The target is a phage protein from an Omnitrophica bacterium: MGIRKIINKFSVGKQKNAFYAVVKCSDCGEEVRVRIESSSDFQAEYDKNNPEHCYTIKKEIIGKNCYNLMKISLALTREARLLFADTQDCEFIAFKRETEHAT

The starting design is a helical minibinder of 83 residues: QNFKYFIKLMEKAGARSFLKKLKEKQFETAEEFLKYVHDQLTEKSNFSSEELKILRALLRAIKKNPKDFEDFQKELEKWADQQ

Here is the predicted structure of the unmutated complex.
């Protein structure tokens, strides 16, 4: 029995499950950061033609500058790596995992 | 800007309770109003596409000319008095 085993088990529960997307409004150029929670925002996907596609994220965003309605759809692997992004009325800039010590 | 028209469209879209809430909030500035409505549109997903379109148009109009917020409030008060 190893103390290392017990410590590792408790440490595994600290992994961050939050992400964000950055989009740029097509109307006014405002960059908007969109919070994404894996526990609530990941929709399971069963795509026979693309088995790597395990999750889809759909978000609607209303900008603060011109109130444009922007829509995004992100396709992810099981490891939450971006496969592709579809956007409406905005440009996709980035999809990133949030870190505990982000500055 | 024809704020009587915006209020009429919102009423027709079924948003009477939201209009009453806006009147009851008694916003002091256009900025307060814009932030509140923006937050309501983004926090709640129960607005119809038509309501979203009308409200976004209203926000754009007041953002462009914040002094027009006083005119919108006057029309909202007139509408509320007739309820």
């Amino acid at each position: 029995m190893g103390i290392r085993k017990i410590i590792n088990k408790f440490s595994v529960g600290k992994q961050k499950n939050a992400f964000y997307a950055v989009v740029k409004c097509s109307d006014c150029g405002e960059e908007v950061r969109v919070r994404i929670e894996s526990s609530s925002d990941f929709q399971a996907e069963y795509d026979k033609n693309n088995p790597e596609h395990c999750y889809t994220i759909k978000k609607e965003i209303i900008g603060k500058n011109c109130y444009n309605l922007m829509k995004i759809s992100l396709a992810l692997t099981r490891e939450a790596r971006l496969l592709f992004a579809d956007t409406q009325d905005c440009e996709f800039i980035a999809f990133k995992r949030e870190t505990e010590h982000a500055t | 800007q024809n704020f009587k028209y915006f209020i009429k469209l919102m009423e027709k879209a079924g948003a009477r309770s939201f209009l009453k809430k806006l009147k009851e909030k008694q916003f002091e500035t256009a900025e307060e109003f814009l932030k509140y409505v923006h937050d309501q549109l983004t926090e709640k997903s129960n607005f119809s596409s038509e309501e979203l379109k009308i409200l976004r148009a209203l926000l754009r109009a007041i953002k462009k000319n914040p002094k027009d917020f006083e005119d919108f409030q006057k029309e909202l008060e007139k509408w509320a008095d007739q309820q």

The site consists of two target strands and the loop between them. From binder helix 3, H38 hydrogen-bonds to the backbone of target I62 and G63 and lies against target I62, K64 and Y67, while binder L41 rests on target I62. From binder helix 4, R56 bonds to the backbone of target Y67 and touches target L69. Further along, binder R60 bonds to the backbone of target C66, and binder L59 and K63 lean on target Y67.

All structures and outcomes here are computed, with each swap judged from a predicted interface rather than measured. Each round alters the best binder so far, called the incumbent.

## Round 1

The swaps are L to R at position 9, K to N at position 35, T to V at position 42 and K to E at position 53. If tested, this variant should come out ahead of the starting design, and it becomes the incumbent.

Only position 42, on helix 3, reaches the target, grazing its I62 as either threonine or valine. The other three make no lasting contact before or after, so the contacts do not explain the gain.

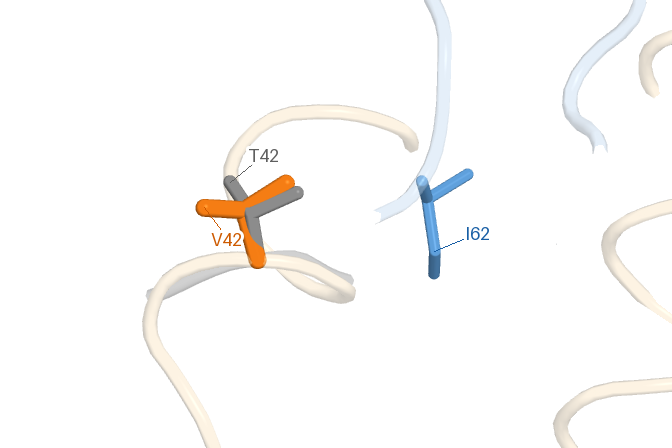
T to V at position 42 beside target I62, with the old side chain gray, the new one orange and the target blue. Only one of the repeated predictions is pictured each time, with dashes for its possible hydrogen bonds; only those that persist from model to model count as bonds in the text.

## Round 2

The swaps are H to M at position 38, L to H at position 52, R to I at position 56 and K to D at position 63. The predicted binding outcome against the incumbent is a large loss.

The variant cannot be placed reliably on the target. Methionine and isoleucine cannot reproduce the side-chain hydrogen bonds that binder H38 and R56 make to the target backbone, a plausible cost, although any of the four swaps may contribute.

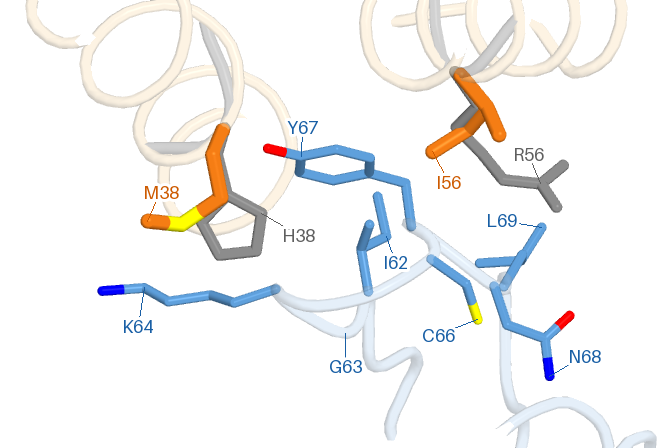
H to M at position 38 and R to I at position 56, overlaid on the earlier pose near target I62, G63, Y67 and L69.

## Round 3

This round combines L to F at position 41, R to V at position 56, L to I at position 59 and R to Q at position 60. The variant's modelled grip on the target loosens.

In the incumbent, L41 covers target I62 and the other three residues meet target Y67. No dependable pose emerges after the swaps. Valine and isoleucine branch close to the backbone and may suit helix 4 poorly.

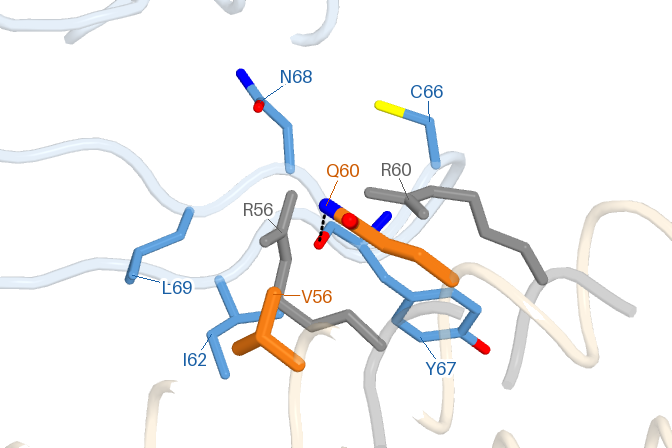
R to V at position 56 and R to Q at position 60, near target I62, C66, Y67 and L69.

## Round 4

The swaps are V to A at position 42 and R to S at position 56. Relative to the incumbent, they make the predicted interaction much stronger, and both are carried forward.

Binder A42 gives up a marginal touch on target I62. Binder S56 keeps the hydrogen bond to the backbone of target Y67, adds one to that of L69, and sits against target I62. Elsewhere, binder L34 now meets target Y67, while target E60 gains a hydrogen bond from binder S49 and packing from binder L52.

Serine holds its hydroxyl near the helix, so replacing the long arginine may let the surfaces settle together. The smaller alanine could also help, and the credit belongs to the pair.

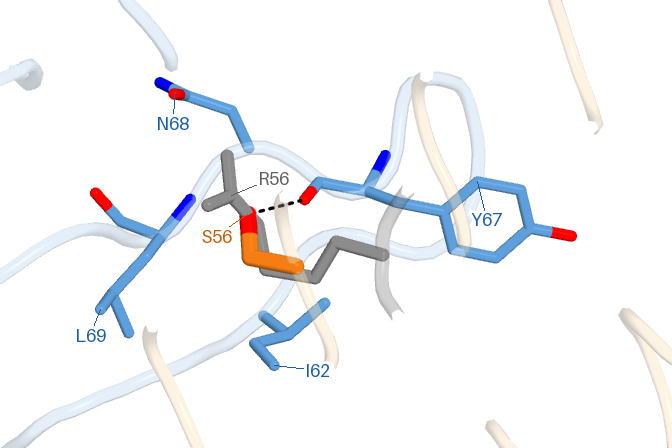
R to S at position 56, with target I62, Y67, N68 and L69.

## Round 5

Next come L to I at position 41 and S to R at position 56. The prediction classes this mutant as strongly affinity-reducing.

Both incumbent residues touch target I62, and the variant has no well-defined placement. Arginine may be too large for the snug fit that serine makes, consistent with round 4, but the isoleucine's share is unknown.

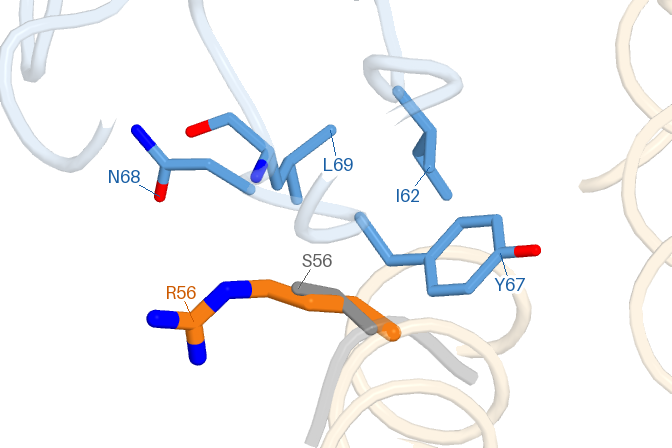
S to R at position 56, with target I62, Y67, N68 and L69.

## Round 6

The swaps are H to T at position 38 and R to S at position 60. The variant's computed affinity decreases sharply.

Binder T38 touches only target K64, losing histidine's two backbone bonds and its other packing. Binder S60 still bonds to the backbone of target C66, but lacks the salt bridge to target D27 and the contact with target Y67 that R60 makes in the incumbent. Both replacements appear too short to span their predecessors' partners.

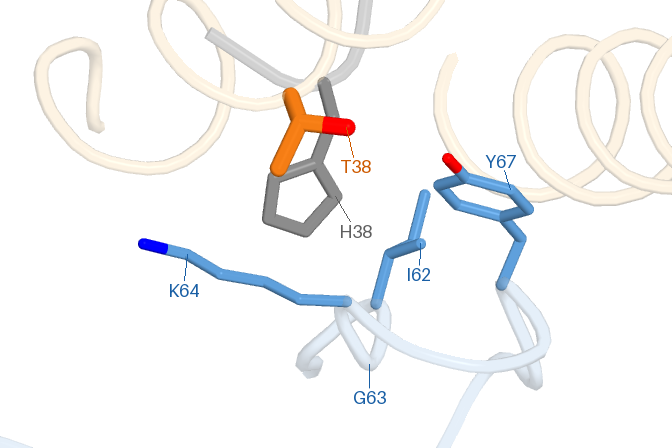
H to T at position 38, with target I62, G63, K64 and Y67.

## Round 7

This round pairs L to N at position 52 with S to F at position 56. If tested, it should fall far behind the incumbent.

Binder L52 lies across target E60, I62 and L69, a partly greasy surface that polar asparagine is less suited to cover. Phenylalanine replaces serine's hydroxyl with a bulky ring. Crowding is plausible, though there is no trustworthy pose to confirm it.

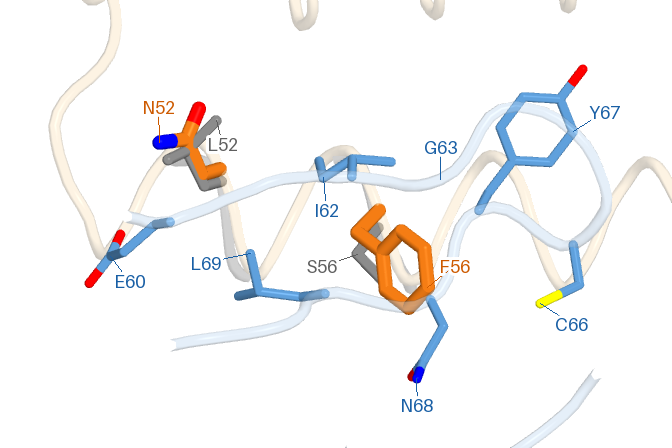
S to F at position 56 and L to N at position 52, overlaid on the earlier pose near target E60, I62, Y67 and L69.

## Round 8

The swaps are L to F at position 34 and L to V at position 59. Compared with the incumbent, the expected result for binding is a large loss.

Both positions still touch target Y67, and binder F34 even adds a backbone hydrogen bond with it. However, binder H38 loses its packing on target I62 and both backbone bonds. Reshaping the contacts around the tyrosine seems to displace a residue that is itself unchanged.

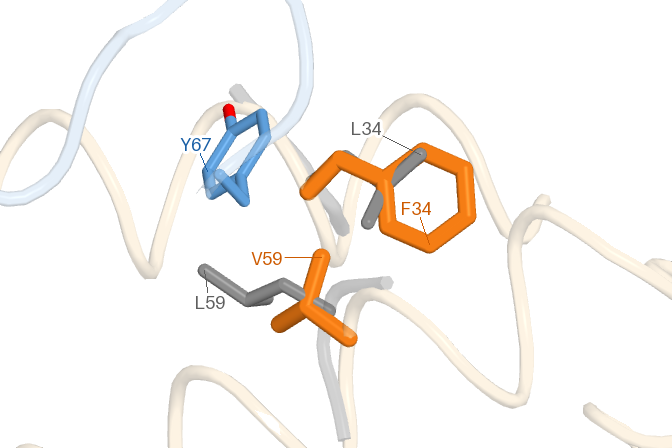
L to F at position 34 and L to V at position 59, around target Y67.

## Round 9

The swaps are L to W at position 34, H to Q at position 38, L to F at position 52 and L to V at position 59. The predicted grip loosens greatly.

No convincing complex results. Three leucines that fit against target Y67 or the neighbouring strand residues change size at once, and glutamine can hydrogen-bond but lacks histidine's flat ring. These possible costs cannot be separated.

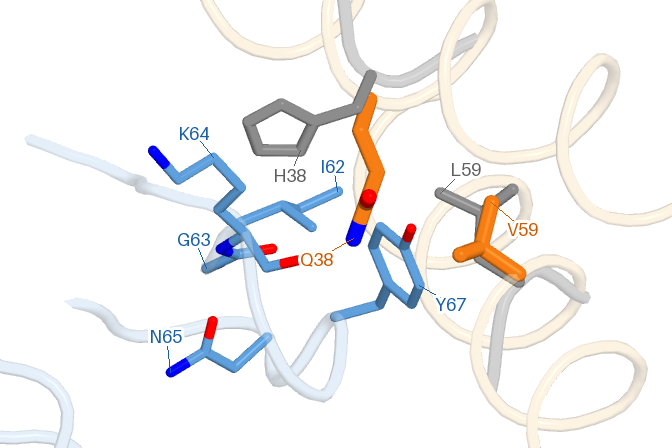
H to Q at position 38 and L to V at position 59, overlaid on the earlier pose near target I62, G63, K64 and Y67.

## Round 10

Here H to E at position 38 accompanies L to K at position 41. Relative to the incumbent, the modelled interaction becomes much weaker.

Both original residues cover target I62, and the variant's placement is uncertain. Two charges are probably costly to bury against that hydrophobic side chain, and charged glutamate cannot donate a hydrogen bond as histidine can.

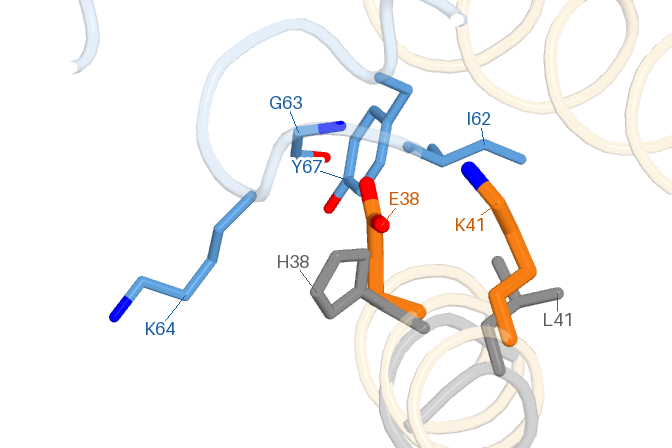
H to E at position 38 and L to K at position 41, overlaid on the earlier pose near target I62, G63, K64 and Y67.

## Round 11

The swaps are L to P at position 34 and L to D at position 52. This mutant is predicted to be severely affinity-reducing.

The leucines contact target Y67 and target E60, I62 and L69 respectively, and without them no clear pose is found. Proline may distort helix 3, while aspartate would put a negative charge beside target E60.

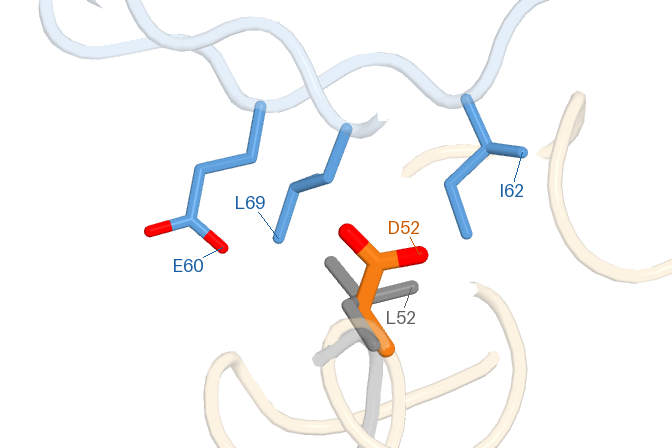
L to D at position 52, overlaid on the earlier pose near target E60, I62 and L69.

## Round 12

L to P at position 34 returns, now with L to N at position 59. Predicted affinity drops steeply.

Both new residues still touch target Y67, and binder K63 gains a bond to the backbone of target N65. Yet binder H38 loses its hold on target I62 and its bond to target G63, as in round 8. Merely touching the tyrosine is apparently not enough.

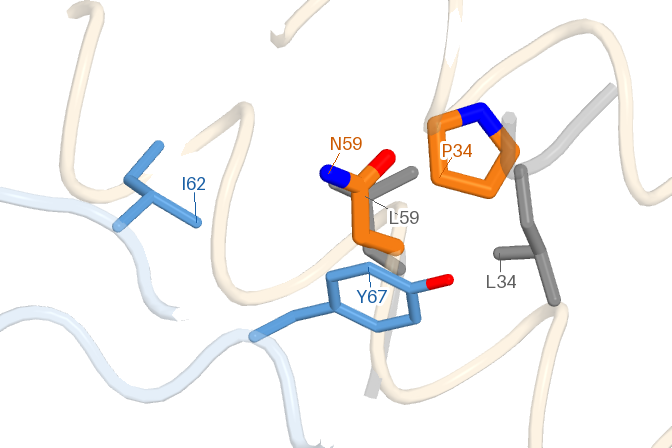
L to N at position 59 and L to P at position 34, with target I62 and Y67.

## Round 13

The swaps are L to V at position 52 and E to N at position 53. In a test, this variant would be expected to trail the incumbent by a wide margin.

Binder V52 keeps target I62 and L69 but no longer reaches target E60. In the incumbent, E53 rests on target L69 and forms a salt bridge with target K71; neutral N53 loses the bridge and only brushes that leucine. Binder H38 also lets go of target G63. Lost reach and lost charge may both matter.

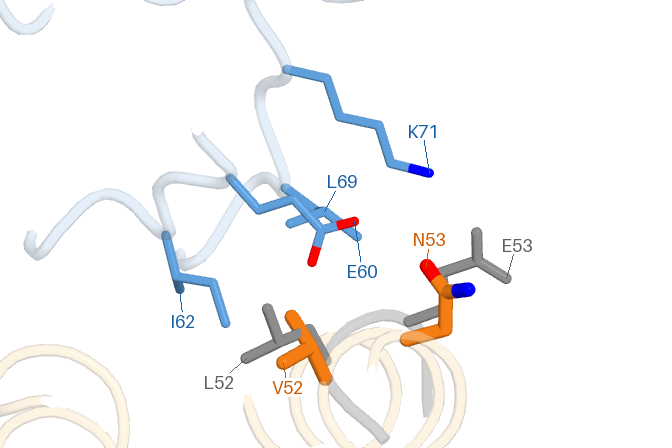
L to V at position 52 and E to N at position 53, with target E60, I62, L69 and K71.

## Round 14

This round joins L to F at position 34 with R to N at position 60. The computed binding outcome against the incumbent is a heavy loss.

Binder N60 keeps the bond to target C66 but loses target D27 and Y67. Binder F34 stays on target Y67, and binder K63 gains a bond to the backbone of target N65. Binder H38 again loses both backbone bonds, which suggests that the phenylalanine shared with round 8 disturbs it.

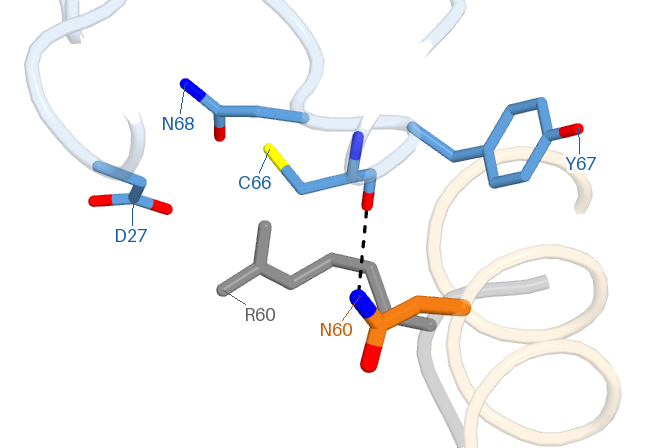
R to N at position 60, with target D27, C66, Y67 and N68.

## Round 15

The swaps are K to R at position 4, E to A at position 11, K to E at position 25 and E to K at position 28. The predicted grip neither tightens nor loosens appreciably, so the incumbent stays.

These positions lie in helices 1 and 2 and a loop, with no persistent target contact before or after. That probably explains why even charge reversals are tolerated.

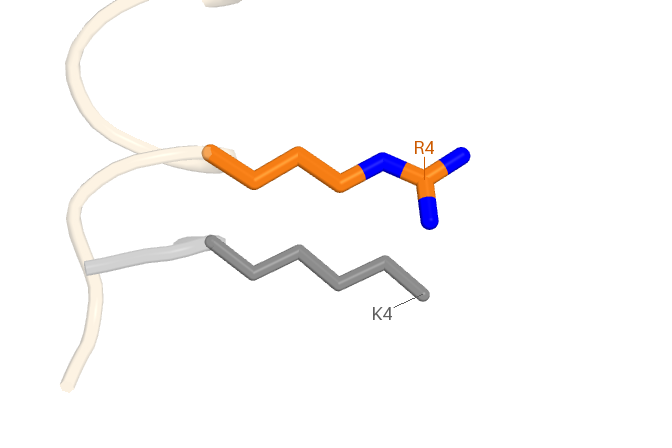
K to R at position 4, with no target residue near enough to draw.

## Round 16

The swaps are L to F at position 52, L to F at position 59, R to Q at position 60 and K to Y at position 63. They make the predicted interaction far weaker than the incumbent's.

The variant finds no reliable seat. Three new aromatic rings may overcrowd helix 4's contact face, two of them beside target Y67, and glutamine has no charge to pair with target D27.

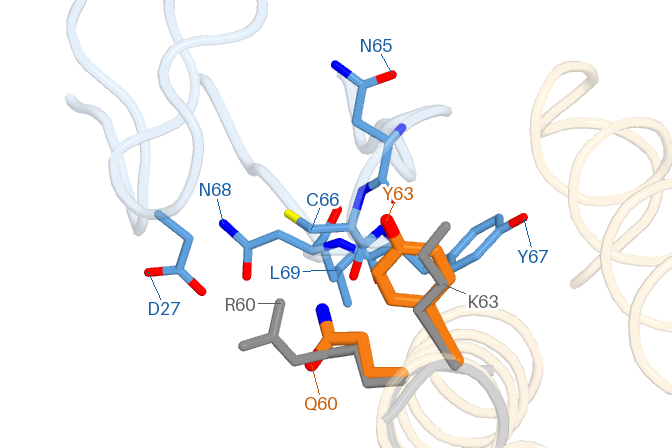
R to Q at position 60 and K to Y at position 63, overlaid on the earlier pose near target D27, N65, C66 and Y67.

## Round 17

The swaps are H to D at position 38 and L to I at position 52. The computed classification is strongly affinity-reducing.

The pose is again unresolved. Aspartate lacks the ring and the hydrogen-bond donor that binder H38 offers around target I62 and G63. Isoleucine stays hydrophobic, but its different branching may also fit the target strands less well.

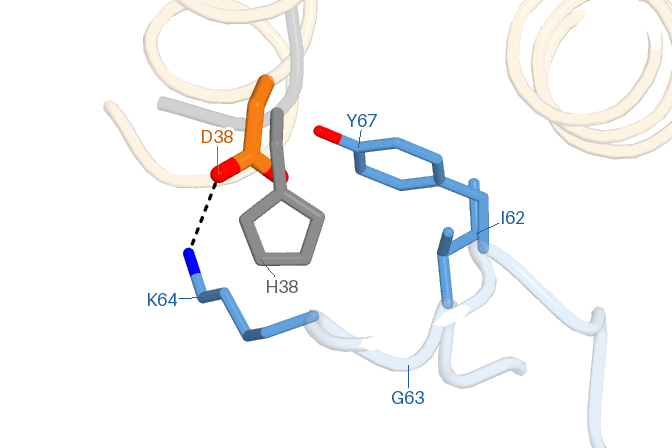
H to D at position 38, with target I62, G63, K64 and Y67.

## Round 18

The swaps are F to M at position 6 and L to V at position 41. Predicted affinity increases, and the variant becomes the incumbent.

Position 6, in helix 1, has no steady contact either way, and binder V41 rests on target I62 as leucine does. Binder H38 loses its bond and packing with target G63, and binder L52 leaves target I62. These contacts do not explain the gain, and neither swap is tested alone. They do suggest that the bond to target G63 is dispensable.

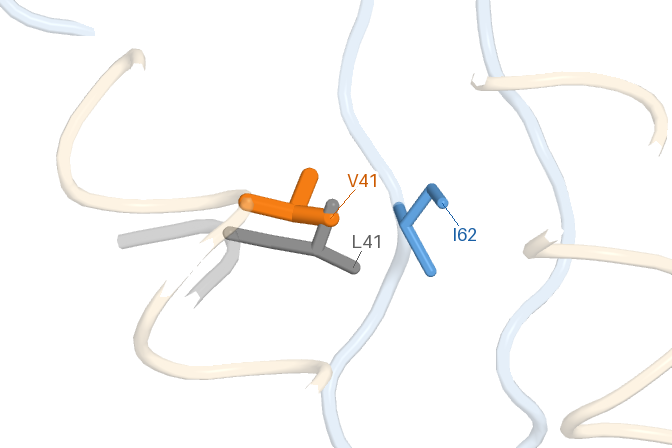
L to V at position 41, beside target I62.

## The resulting design

The best design overall comes from round 18 and is predicted to bind far better than the start. It carries M6, R9, N35, V41, A42, E53 and S56.

Its sequence is: QNFKYMIKRMEKAGARSFLKKLKEKQFETAEEFLNYVHDQVAEKSNFSSEELEILSALLRAIKKNPKDFEDFQKELEKWADQQ

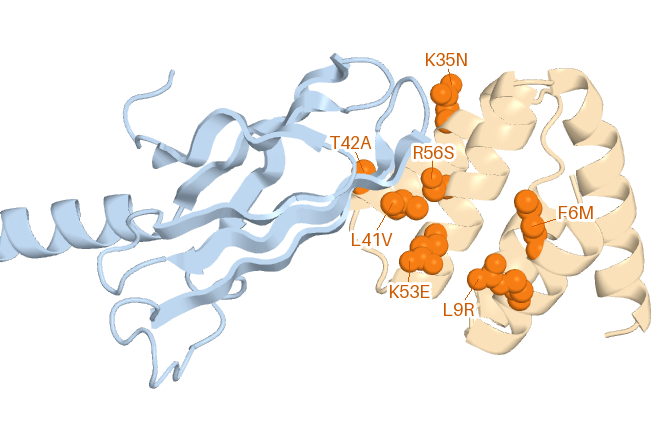
The whole final complex, with the target pale blue, the binder pale orange and side chains that differ from the start as orange spheres.

The predictions favor two helices that cover target I62, Y67 and L69 while hydrogen-bonding to the nearby backbone. At the centre, they favor histidine at binder position 38, bonded to the backbone of target I62, and a small serine at 56, bonded to that of target Y67 and L69. Around these, they favor leucines at binder positions 34, 52 and 59 and a modest hydrophobic residue such as valine at 41, with binder K63 also flanking target Y67. Polar pairs complete the interface: binder S49 with target E60, binder E53 with target K71, and binder R60 with target D27.

The predictions disfavor bulk at binder position 56, replacing binder H38, reshaping the three leucines, burying charge against target I62 and removing the salt bridges. Because every round changes several residues, these preferences are inferences from combinations of swaps.